# Editing a minibinder against sigma-24

The target is RNA polymerase subunit sigma-24 from Bacteria division WOR-3.

Target sequence: MSKYRGLTDAELVKLVQAGGVEPFDELVRRHQVKIHDLCYKMLRNYDDAKDMAQETFIKAYRKINKFAGRAKFSTWLYRIAVNNCLNFLKRQKPAEELFEEITSSGKEDPVEKYKSKKFGEMIRAAVAKLPTVQKAVFTLRTLQDLPYQEVSEILKKPVSTIKVNHHLAVKNLRQYLKGKI

Starting binder: MDKKEFDIYLIQLKVIGELLGDKVKEIKDKKDLKKVFKEYPENSELYEEFLKNSSEEEIEEFLKVVNKIKKGR

Predicted starting complex, target first:
């Protein structure tokens, strides 16, 4: 077992800031599953999520001397991951075009509709249609189960703004999916 | 169901739960689902198919999702 497993994230961060490399490997071990899960929920592609999660830790290592410790390390790490995923999505096919392709196909599996590949793709495309802040808020709040205060810290937006964007995200999803499911 | 398939399924359940809006407050257990789903007509076919085709484990996962949504509201 690693001698670092008994240390807090804050203690490990201090050791990394002092020049330690091995303490950072322990931070990666602790957080990599959660970061990958977040990236997957943002991108809906396992290979892209793997790449963005790896980039997140590379950037975290490079920026760790800039981490002031006022937020939890996990919150700071989530912020890097979300920014990576959002930048990646800007380079992708427009979400409106994808949604139209999926919803227009007419191919359905009538058995187990709620589990069908087409239904899952419609949900993913509808979430992808959300405006950038609404998408991030919905992913962090609903899909990652983070409390509003933590989402506020990750996105650097007031809790009131986070709640409004979550409400708007749900409203938009209801409209996008109306009559299609 | 492997982890990738379960993660996709869980995301679908969370979206389904959010689309219920304030009706999630009326759900305490499995018995409430049929009534609540019928009162939400825009997606009632989806919800009724869910009830007919879901296993006990799948319904329990959905109730966990509903409880998390209720706590966040």
């Amino acid at each position: 077992m690693s001698k670092y497993r008994g240390l807090t994230d804050a203690e490990l961060v201090k050791l990394v800031q002092a020049g330690g490399v091995e303490p950072f490997d322990e931070l990666v071990r602790r957080h990599q599953v959660k970061i990958h899960d977040l990236c997957y929920k943002m991108l809906r592609n396992y290979d892209d999520a793997k790449d963005m999660a790896q980039e997140t830790f590379i950037k975290a290592y490079r920026k760790i001397n800039k981490f002031a410790g006022r937020a939890k390390f996990s919150t700071w790490l989530y912020r890097i991951a979300v920014n990576n995923c959002l930048n990646f999505l800007k380079r992708q096919k427009p979400a409106e075009e994808l949604f139209e392709e999926i919803t227009s196909s007419g191919k359905e599996d009538p058995v187990e509709k709620y589990k069908s590949k087409k239904f899952g793709e419609m949900i993913r495309a509808a979430v992808a249609k959300l405006p950038t802040v609404q998408k991030a808020v919905f992913t962090l709040r609903t899909l990652q189960d983070l409390p509003y205060q933590e989402v506020s810290e990750i996105l650097k937006k007031p809790v009131s703004t986070i709640k409004v964007n979550h409400h708007l995200a749900v409203k938009n999803l209801r409209q996008y999916l109306k009559g299609k499911i | 169901m492997d982890k990738k398939e379960f993660d996709i399924y869980l995301i679908q359940l969370k979206v389904i739960g959010e689309l219920l809006g304030d009706k999630v407050k009326e759900i305490k257990d499995k018995k409430d689902l049929k009534k609540v789903f019928k009162e939400y007509p825009e997606n009632s076919e989806l919800y009724e198919e869910f009830l007919k085709n879901s296993s006990e484990e799948e319904i329990e996962e959905f109730l966990k999702v509903v409880n998390k949504i209720k706590k966040g509201r």

Every structure and outcome here is a computer prediction, and none comes from an experiment.

1. What does glutamine in place of the binder's Leu19 do? The mutant is expected to be a much weaker binder than the starting design, which remains our reference, the best design so far. Leu19 rests against the target's Leu173 and Arg174, and its backbone hydrogen-bonds to Arg174. With glutamine, the binder cannot be placed reliably, probably because a polar amide is a poor partner for these nonpolar surfaces.

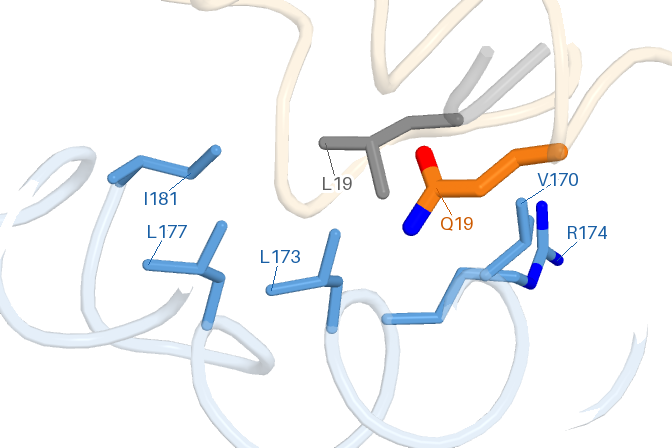
Glutamine in place of Leu19, overlaid on the earlier pose near the target's Leu173 and Arg174, with the old side chain gray, the new one orange and target residues blue. In every panel, a dashed line is a polar contact in that particular model; the text counts only contacts that most of the models share.

2. How does the binder fare with valine in place of Ile16 and aspartate in place of Gly72? It is expected to bind more weakly, and its position becomes uncertain. In the reference, Ile16 touches the target's Phe119, and the backbone of Gly72 hydrogen-bonds to the target's Arg141. Valine has less reach, and aspartate restricts a flexible backbone, so either edit could be responsible.

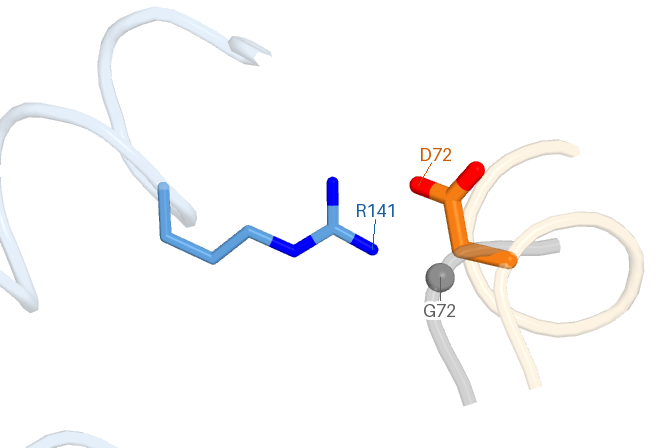
Aspartate in place of Gly72, with the target's Arg141.

3. What about asparagine in place of Lys3 and phenylalanine in place of Val15? A much weaker binder is expected, with no dependable pose. Asparagine lacks the charge behind Lys3's salt bridge to the target's Asp37. Val15, on the binder's first helix, sits against the target's Ile123 and Phe138, where an aromatic ring may be too bulky. The two effects cannot be separated.

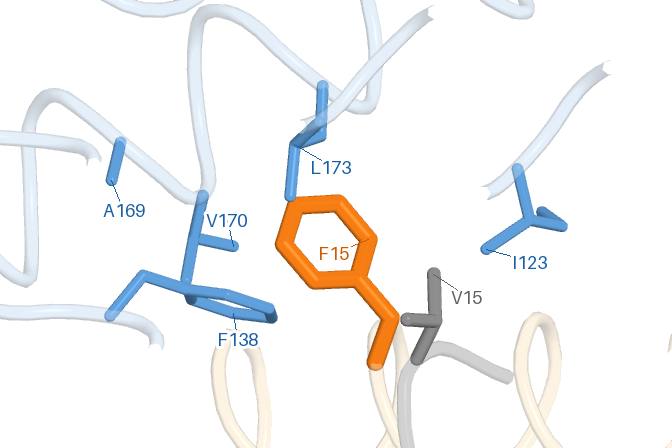
Phenylalanine in place of Val15, overlaid on the earlier pose near the target's Ile123 and Phe138.

4. What comes of arginine in place of both Lys4 and Glu58? This mutant is expected to be a stronger binder and becomes the reference. Arg4 leans on the target's Tyr46, as lysine did, while position 58 gives up a salt bridge to the target's Lys115 and only grazes its Phe119. The binder also shifts: Gln12 reaches the target's Ile123, Asn43 hydrogen-bonds to the backbone of its Arg174, and Glu45 meets its Ile181, while Ile8 and Ile11 leave its Tyr40 and Arg44, respectively. The gain may come from this repositioning, though neither edit can be singled out.

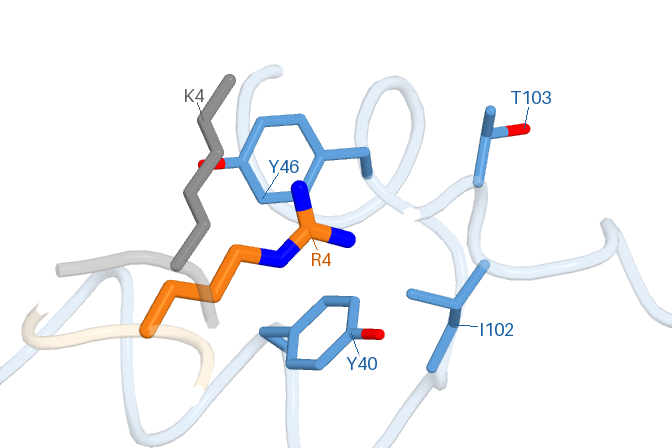
Arginine in place of Lys4, with the target's Tyr40 and Tyr46.

5. How do valine in place of Ile11, valine in place of Leu19 and leucine in place of Glu42 work together? They are expected to make a far weaker binder, with no clear placement. The valines shorten side chains that lie against the target, Ile11 on Lys41 and Leu143, and Leu19 on Leu173 and Arg174. The leucine removes a negative charge beside the target's Lys178. Any of these could contribute.

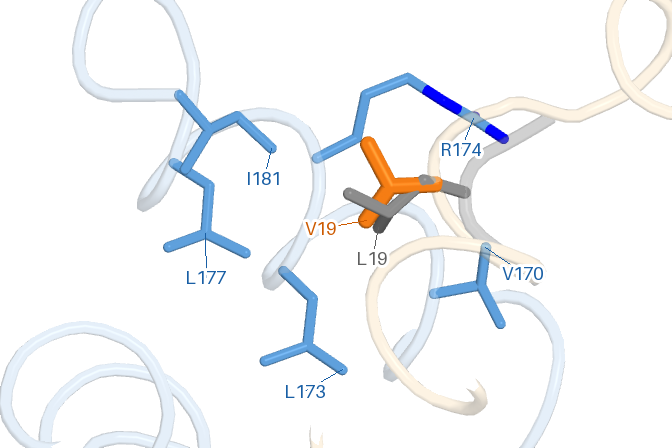
Valine in place of Leu19, with the target's Leu173, Arg174 and Leu177.

6. What happens with alanine in place of Glu18? A much stronger binder is expected, and the edit is carried forward. Glu18 lies against the target's Phe138 and Thr142 and hydrogen-bonds to the threonine, whereas alanine keeps only the Phe138 contact. Burying a carboxylate beside an aromatic ring probably costs more than that hydrogen bond repays. Alanine also favors a helix, which may help the binder here.

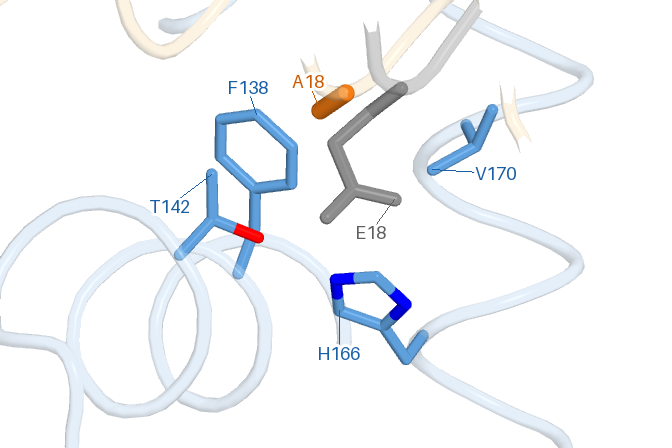
Alanine in place of Glu18, with the target's Phe138 and Thr142.

7. What is the effect of lysine in place of Glu42? The mutant is expected to be a far weaker binder, and its pose is unresolved. Glu42 sits in a binder loop and forms a backbone-to-backbone hydrogen bond with the target's Gly179. Lysine could make that bond too, so the side chain is the likelier explanation. An acid plausibly suits the neighborhood of the target's Arg174 and Lys178, where another positive charge would be repelled.

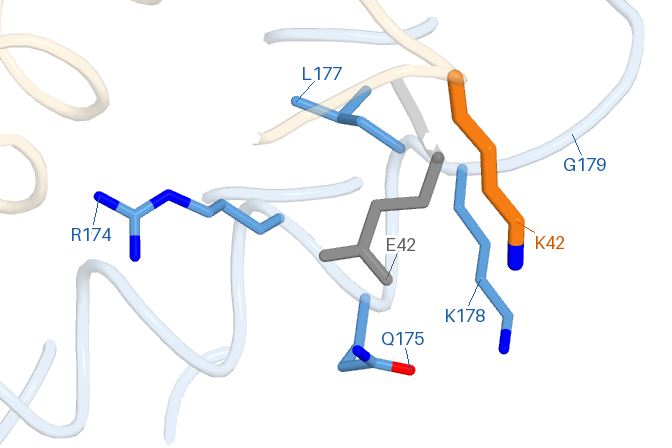
Lysine in place of Glu42, overlaid on the earlier pose near the target's Arg174, Lys178 and Gly179.

8. What follows from tyrosine in place of Ile11 and threonine in place of Gln12? The pair is expected to give a stronger binder, which takes over as the reference. Ile11 touches the target's Tyr40, Arg44 and Leu143. Tyrosine keeps Leu143 and trades the others for Lys41, Ile123, Arg124 and Val127. Position 12 moves from the target's Gly120 and Ile123 to its Phe119, and the binder's Ile16 loses touch with Phe119 and Ile123. The broad ring may cover this largely nonpolar patch better, with the smaller threonine making room, but neither edit is tested alone.

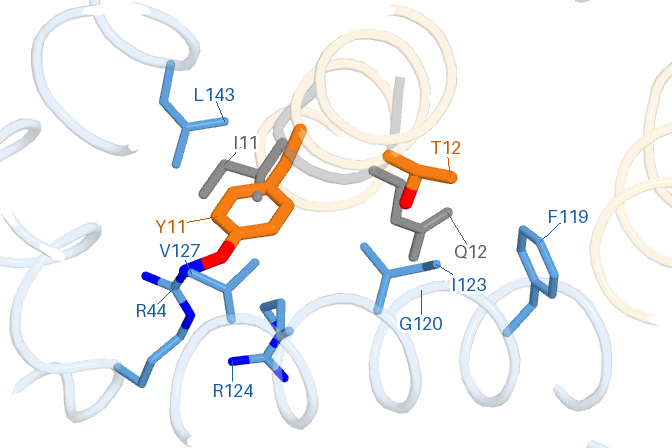
Tyrosine in place of Ile11 and threonine in place of Gln12, with the target's Phe119, Ile123, Arg124, Val127 and Leu143.

9. What about glutamate in place of Ala18, valine in place of Phe62 and arginine in place of Lys68? This combination is expected to be a much weaker binder, without a trustworthy pose. Phe62 has no lasting contact with the target, and arginine keeps the charge that pairs Lys68 with the target's Asp145. Returning a carboxylate to the target's Phe138 is the leading suspect, given mutant 6, although the other edits may add to the loss.

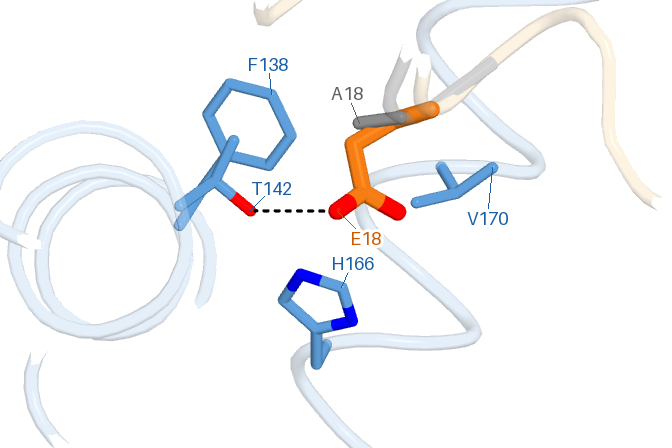
Glutamate in place of Ala18, with the target's Phe138 and Thr142.

10. Where do histidine in place of the binder's Tyr40 and arginine in place of its Lys68 lead? They lead to what is expected to be a weaker binder. Tyr40 lies against the target's Arg174, which the smaller histidine hardly reaches. Lys68's salt bridge to the target's Asp145 dwindles to a glancing contact with arginine, and the binder's Glu42 loses its backbone bond to the target's Gly179. Both edited sites loosen, so the cause is unclear.

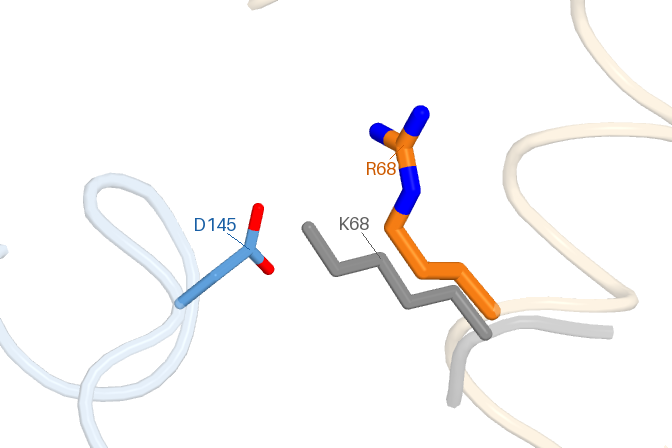
Arginine in place of Lys68, with the target's Asp145.

11. How does glutamine in place of the binder's Leu46 fare? It is expected to make a far weaker binder, for which no convincing pose emerges. Leu46, on the fourth helix, nestles among the target's Phe119, Leu177 and Ile181. Glutamine is similar in size, but its amide would probably shed water here without finding hydrogen-bond partners in return.

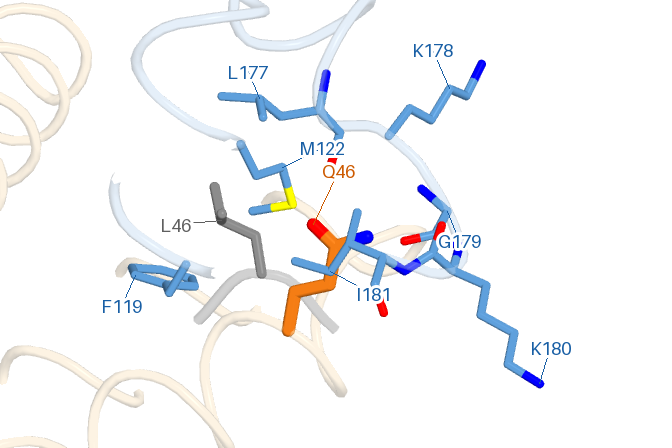
Glutamine in place of Leu46, overlaid on the earlier pose near the target's Phe119, Leu177 and Ile181.

12. What does phenylalanine in place of Glu45 bring? The expectation is a much weaker binder. Glu45 touches the target's Gly179 and Lys180 and hydrogen-bonds to the backbone of Lys180. Phenylalanine makes no consistent contact with the target. This end of the target's chain seems to suit a polar side chain better than a ring that cannot make the same bond.

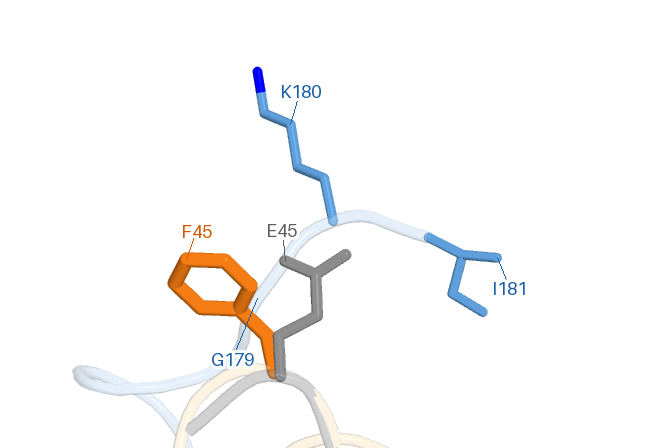
Phenylalanine in place of Glu45, with the target's Gly179, Lys180 and Ile181.

13. What happens with leucine in place of Lys14 and alanine in place of Glu42? The mutant is expected to be a far weaker binder and cannot be positioned with confidence. Lys14 forms a salt bridge with the target's Asp145 and a hydrogen bond to the backbone of its Leu143. Leucine can do neither, though it would relieve the like-charge pairing with the target's Lys41. Alanine again removes the acid beside the target's Lys178, so either edit might explain the drop.

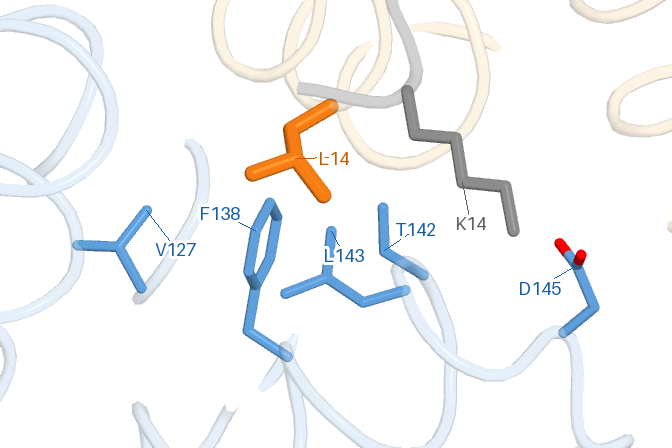
Leucine in place of Lys14, overlaid on the earlier pose near the target's Leu143 and Asp145.

14. How does lysine in place of Glu42 do alongside arginine in place of Lys68? A much weaker binder is expected, with an uncertain pose. In the reference, Glu42 touches the target's Lys178 and bonds to the backbone of its Gly179, while Lys68 pairs with its Asp145. The same charge reversal at position 42 caused a large drop by itself in mutant 7, so it probably accounts for this one.

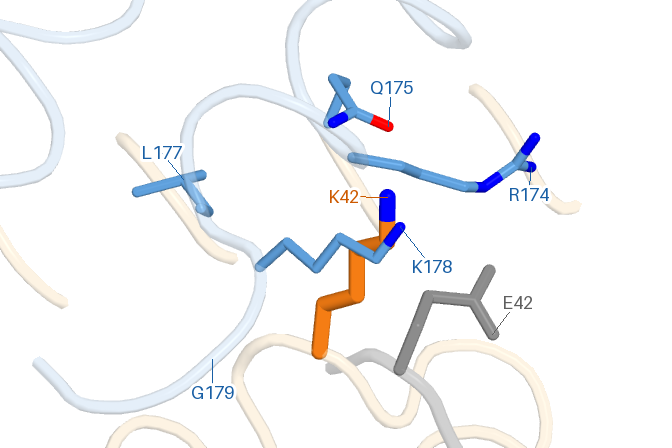
Lysine in place of Glu42, overlaid on the earlier pose near the target's Lys178 and Gly179.

15. What comes of serine in place of Ile8 and isoleucine in place of Leu46? The result is expected to be a weaker binder. Position 8 swaps contact with the target's Gly120 for a hydrogen bond to its Arg124. Ile46 keeps the target's Phe119, Leu177 and Ile181 and adds Met122, but the binder's Asn43 loses its bond to the backbone of Leu177. Isoleucine's branching might disturb the nearby loop, though the contacts do not settle the cause.

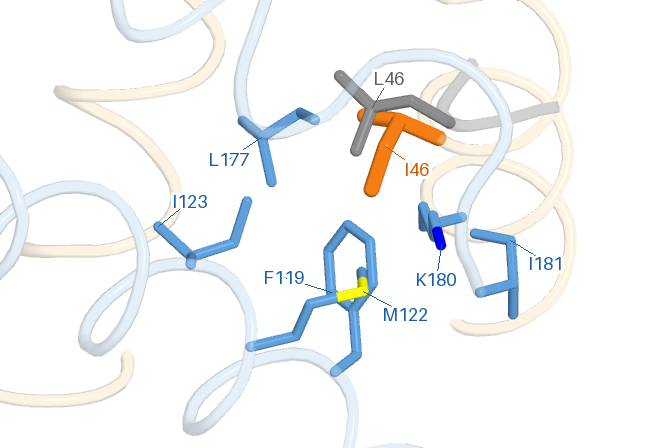
Isoleucine in place of Leu46, with the target's Phe119, Met122, Leu177 and Ile181.

16. What about lysine in place of Arg4, glutamine in place of Glu5 and arginine in place of Lys68? This mutant is expected to be a stronger binder, and all three edits enter the reference. Position 4 has no stable target contact before or after, and position 5 loses only a faint touch on the target's Lys113. Arg68 keeps the salt bridge to the target's Asp145, with less packing than lysine. These contacts do not explain the gain, and arginine at 68 has also appeared in mutants predicted to be weaker.

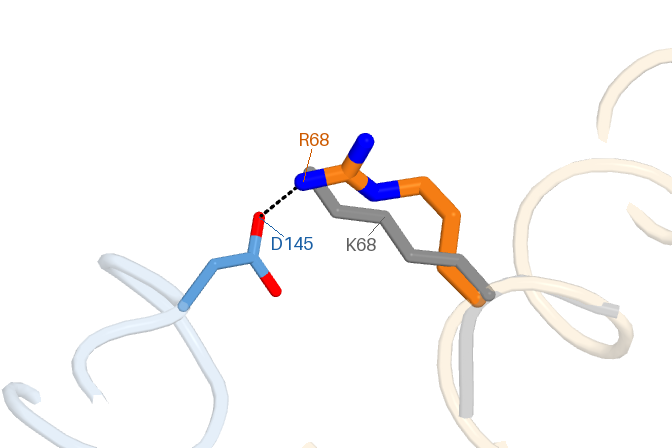
Arginine in place of Lys68, with the target's Asp145.

17. What is the effect of histidine in place of the binder's Tyr40 and glutamate in place of its Arg73? Together they are expected to make a weaker binder. Tyr40 both lies against and hydrogen-bonds to the target's Arg174, and histidine does neither. Position 73 has no persistent target contact with either side chain. As in mutant 10, the binder's Glu42 loses its bond to the target's Gly179, which suggests that tyrosine helps hold this loop in place.

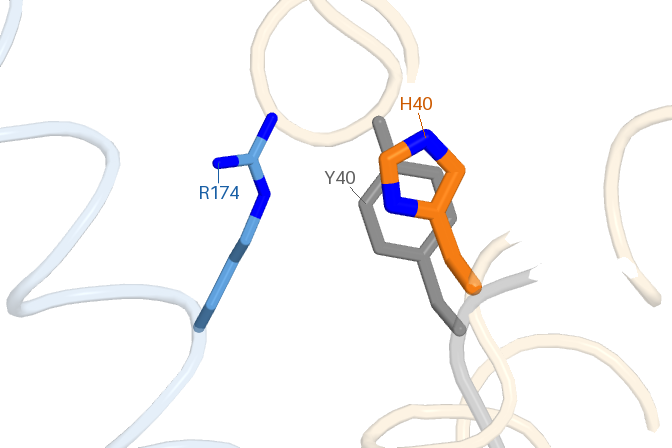
Histidine in place of the binder's Tyr40, with the target's Arg174.

18. How do phenylalanine in place of both Tyr11 and Asn43, and glutamate in place of Arg68, turn out? A far weaker binder is expected, with no reliable pose. Position 11 keeps a ring but loses its hydroxyl near the target's Lys41 and Arg124. Phenylalanine cannot reproduce Asn43's hydrogen bonds to the backbone of the target's Arg174 and Leu177, and Glu68 would face the target's Asp145 with a like charge. The latter two edits look more disruptive, but none is isolated.

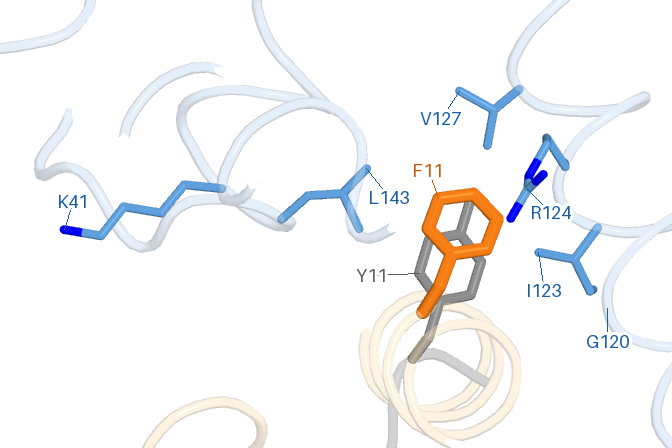
Phenylalanine in place of Tyr11, with the target's Lys41, Ile123, Arg124, Val127 and Leu143.

The best design overall is mutant 16, which has a confidently modelled interface and is expected to be a much stronger binder than the starting design. It differs from the start in having Gln5, Tyr11, Thr12, Ala18, Arg58 and Arg68.

Final binder: MDKKQFDIYLYTLKVIGALLGDKVKEIKDKKDLKKVFKEYPENSELYEEFLKNSSEERIEEFLKVVNRIKKGR

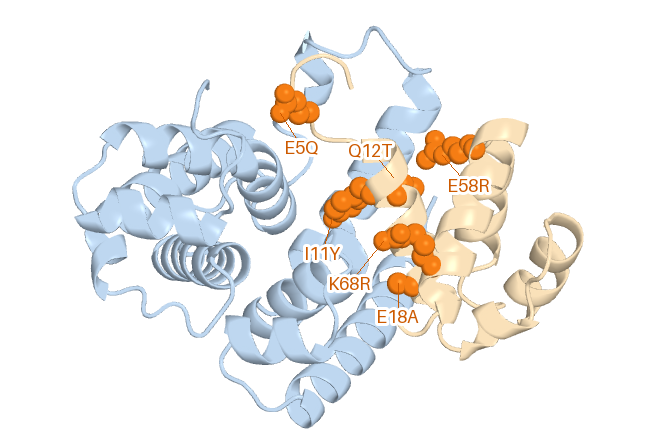
The final complex, with the target pale blue, the binder pale orange and the side chains that differ from the start as orange spheres.

Against this target, the predictions favor a nonpolar core drawn from the binder's first and fourth helices. Tyr11 spans the target's Ile123, Val127 and Leu143, Val15 sits on Ile123 and Phe138, Leu19 on Leu173, and Leu46 on Phe119 and Leu177. The clearest single gain comes from small, uncharged alanine at position 18, facing the target's Phe138.

Around that core, they favor polar side chains matched to the target. Positive charges at binder positions 14 and 68 pair with the target's Asp145. Near the target's C-terminus, the binder's Tyr40 holds Arg174, Glu42 lies by Lys178, Asn43 bonds to the backbone, and Glu45 rests on Gly179.

Single edits argue against glutamate at binder position 18, glutamine at 19 or 46, lysine at 42 and phenylalanine at 45. Combined edits argue less firmly against a bulky ring at 15, histidine at 40, and losing the positive charge at 14 or 68.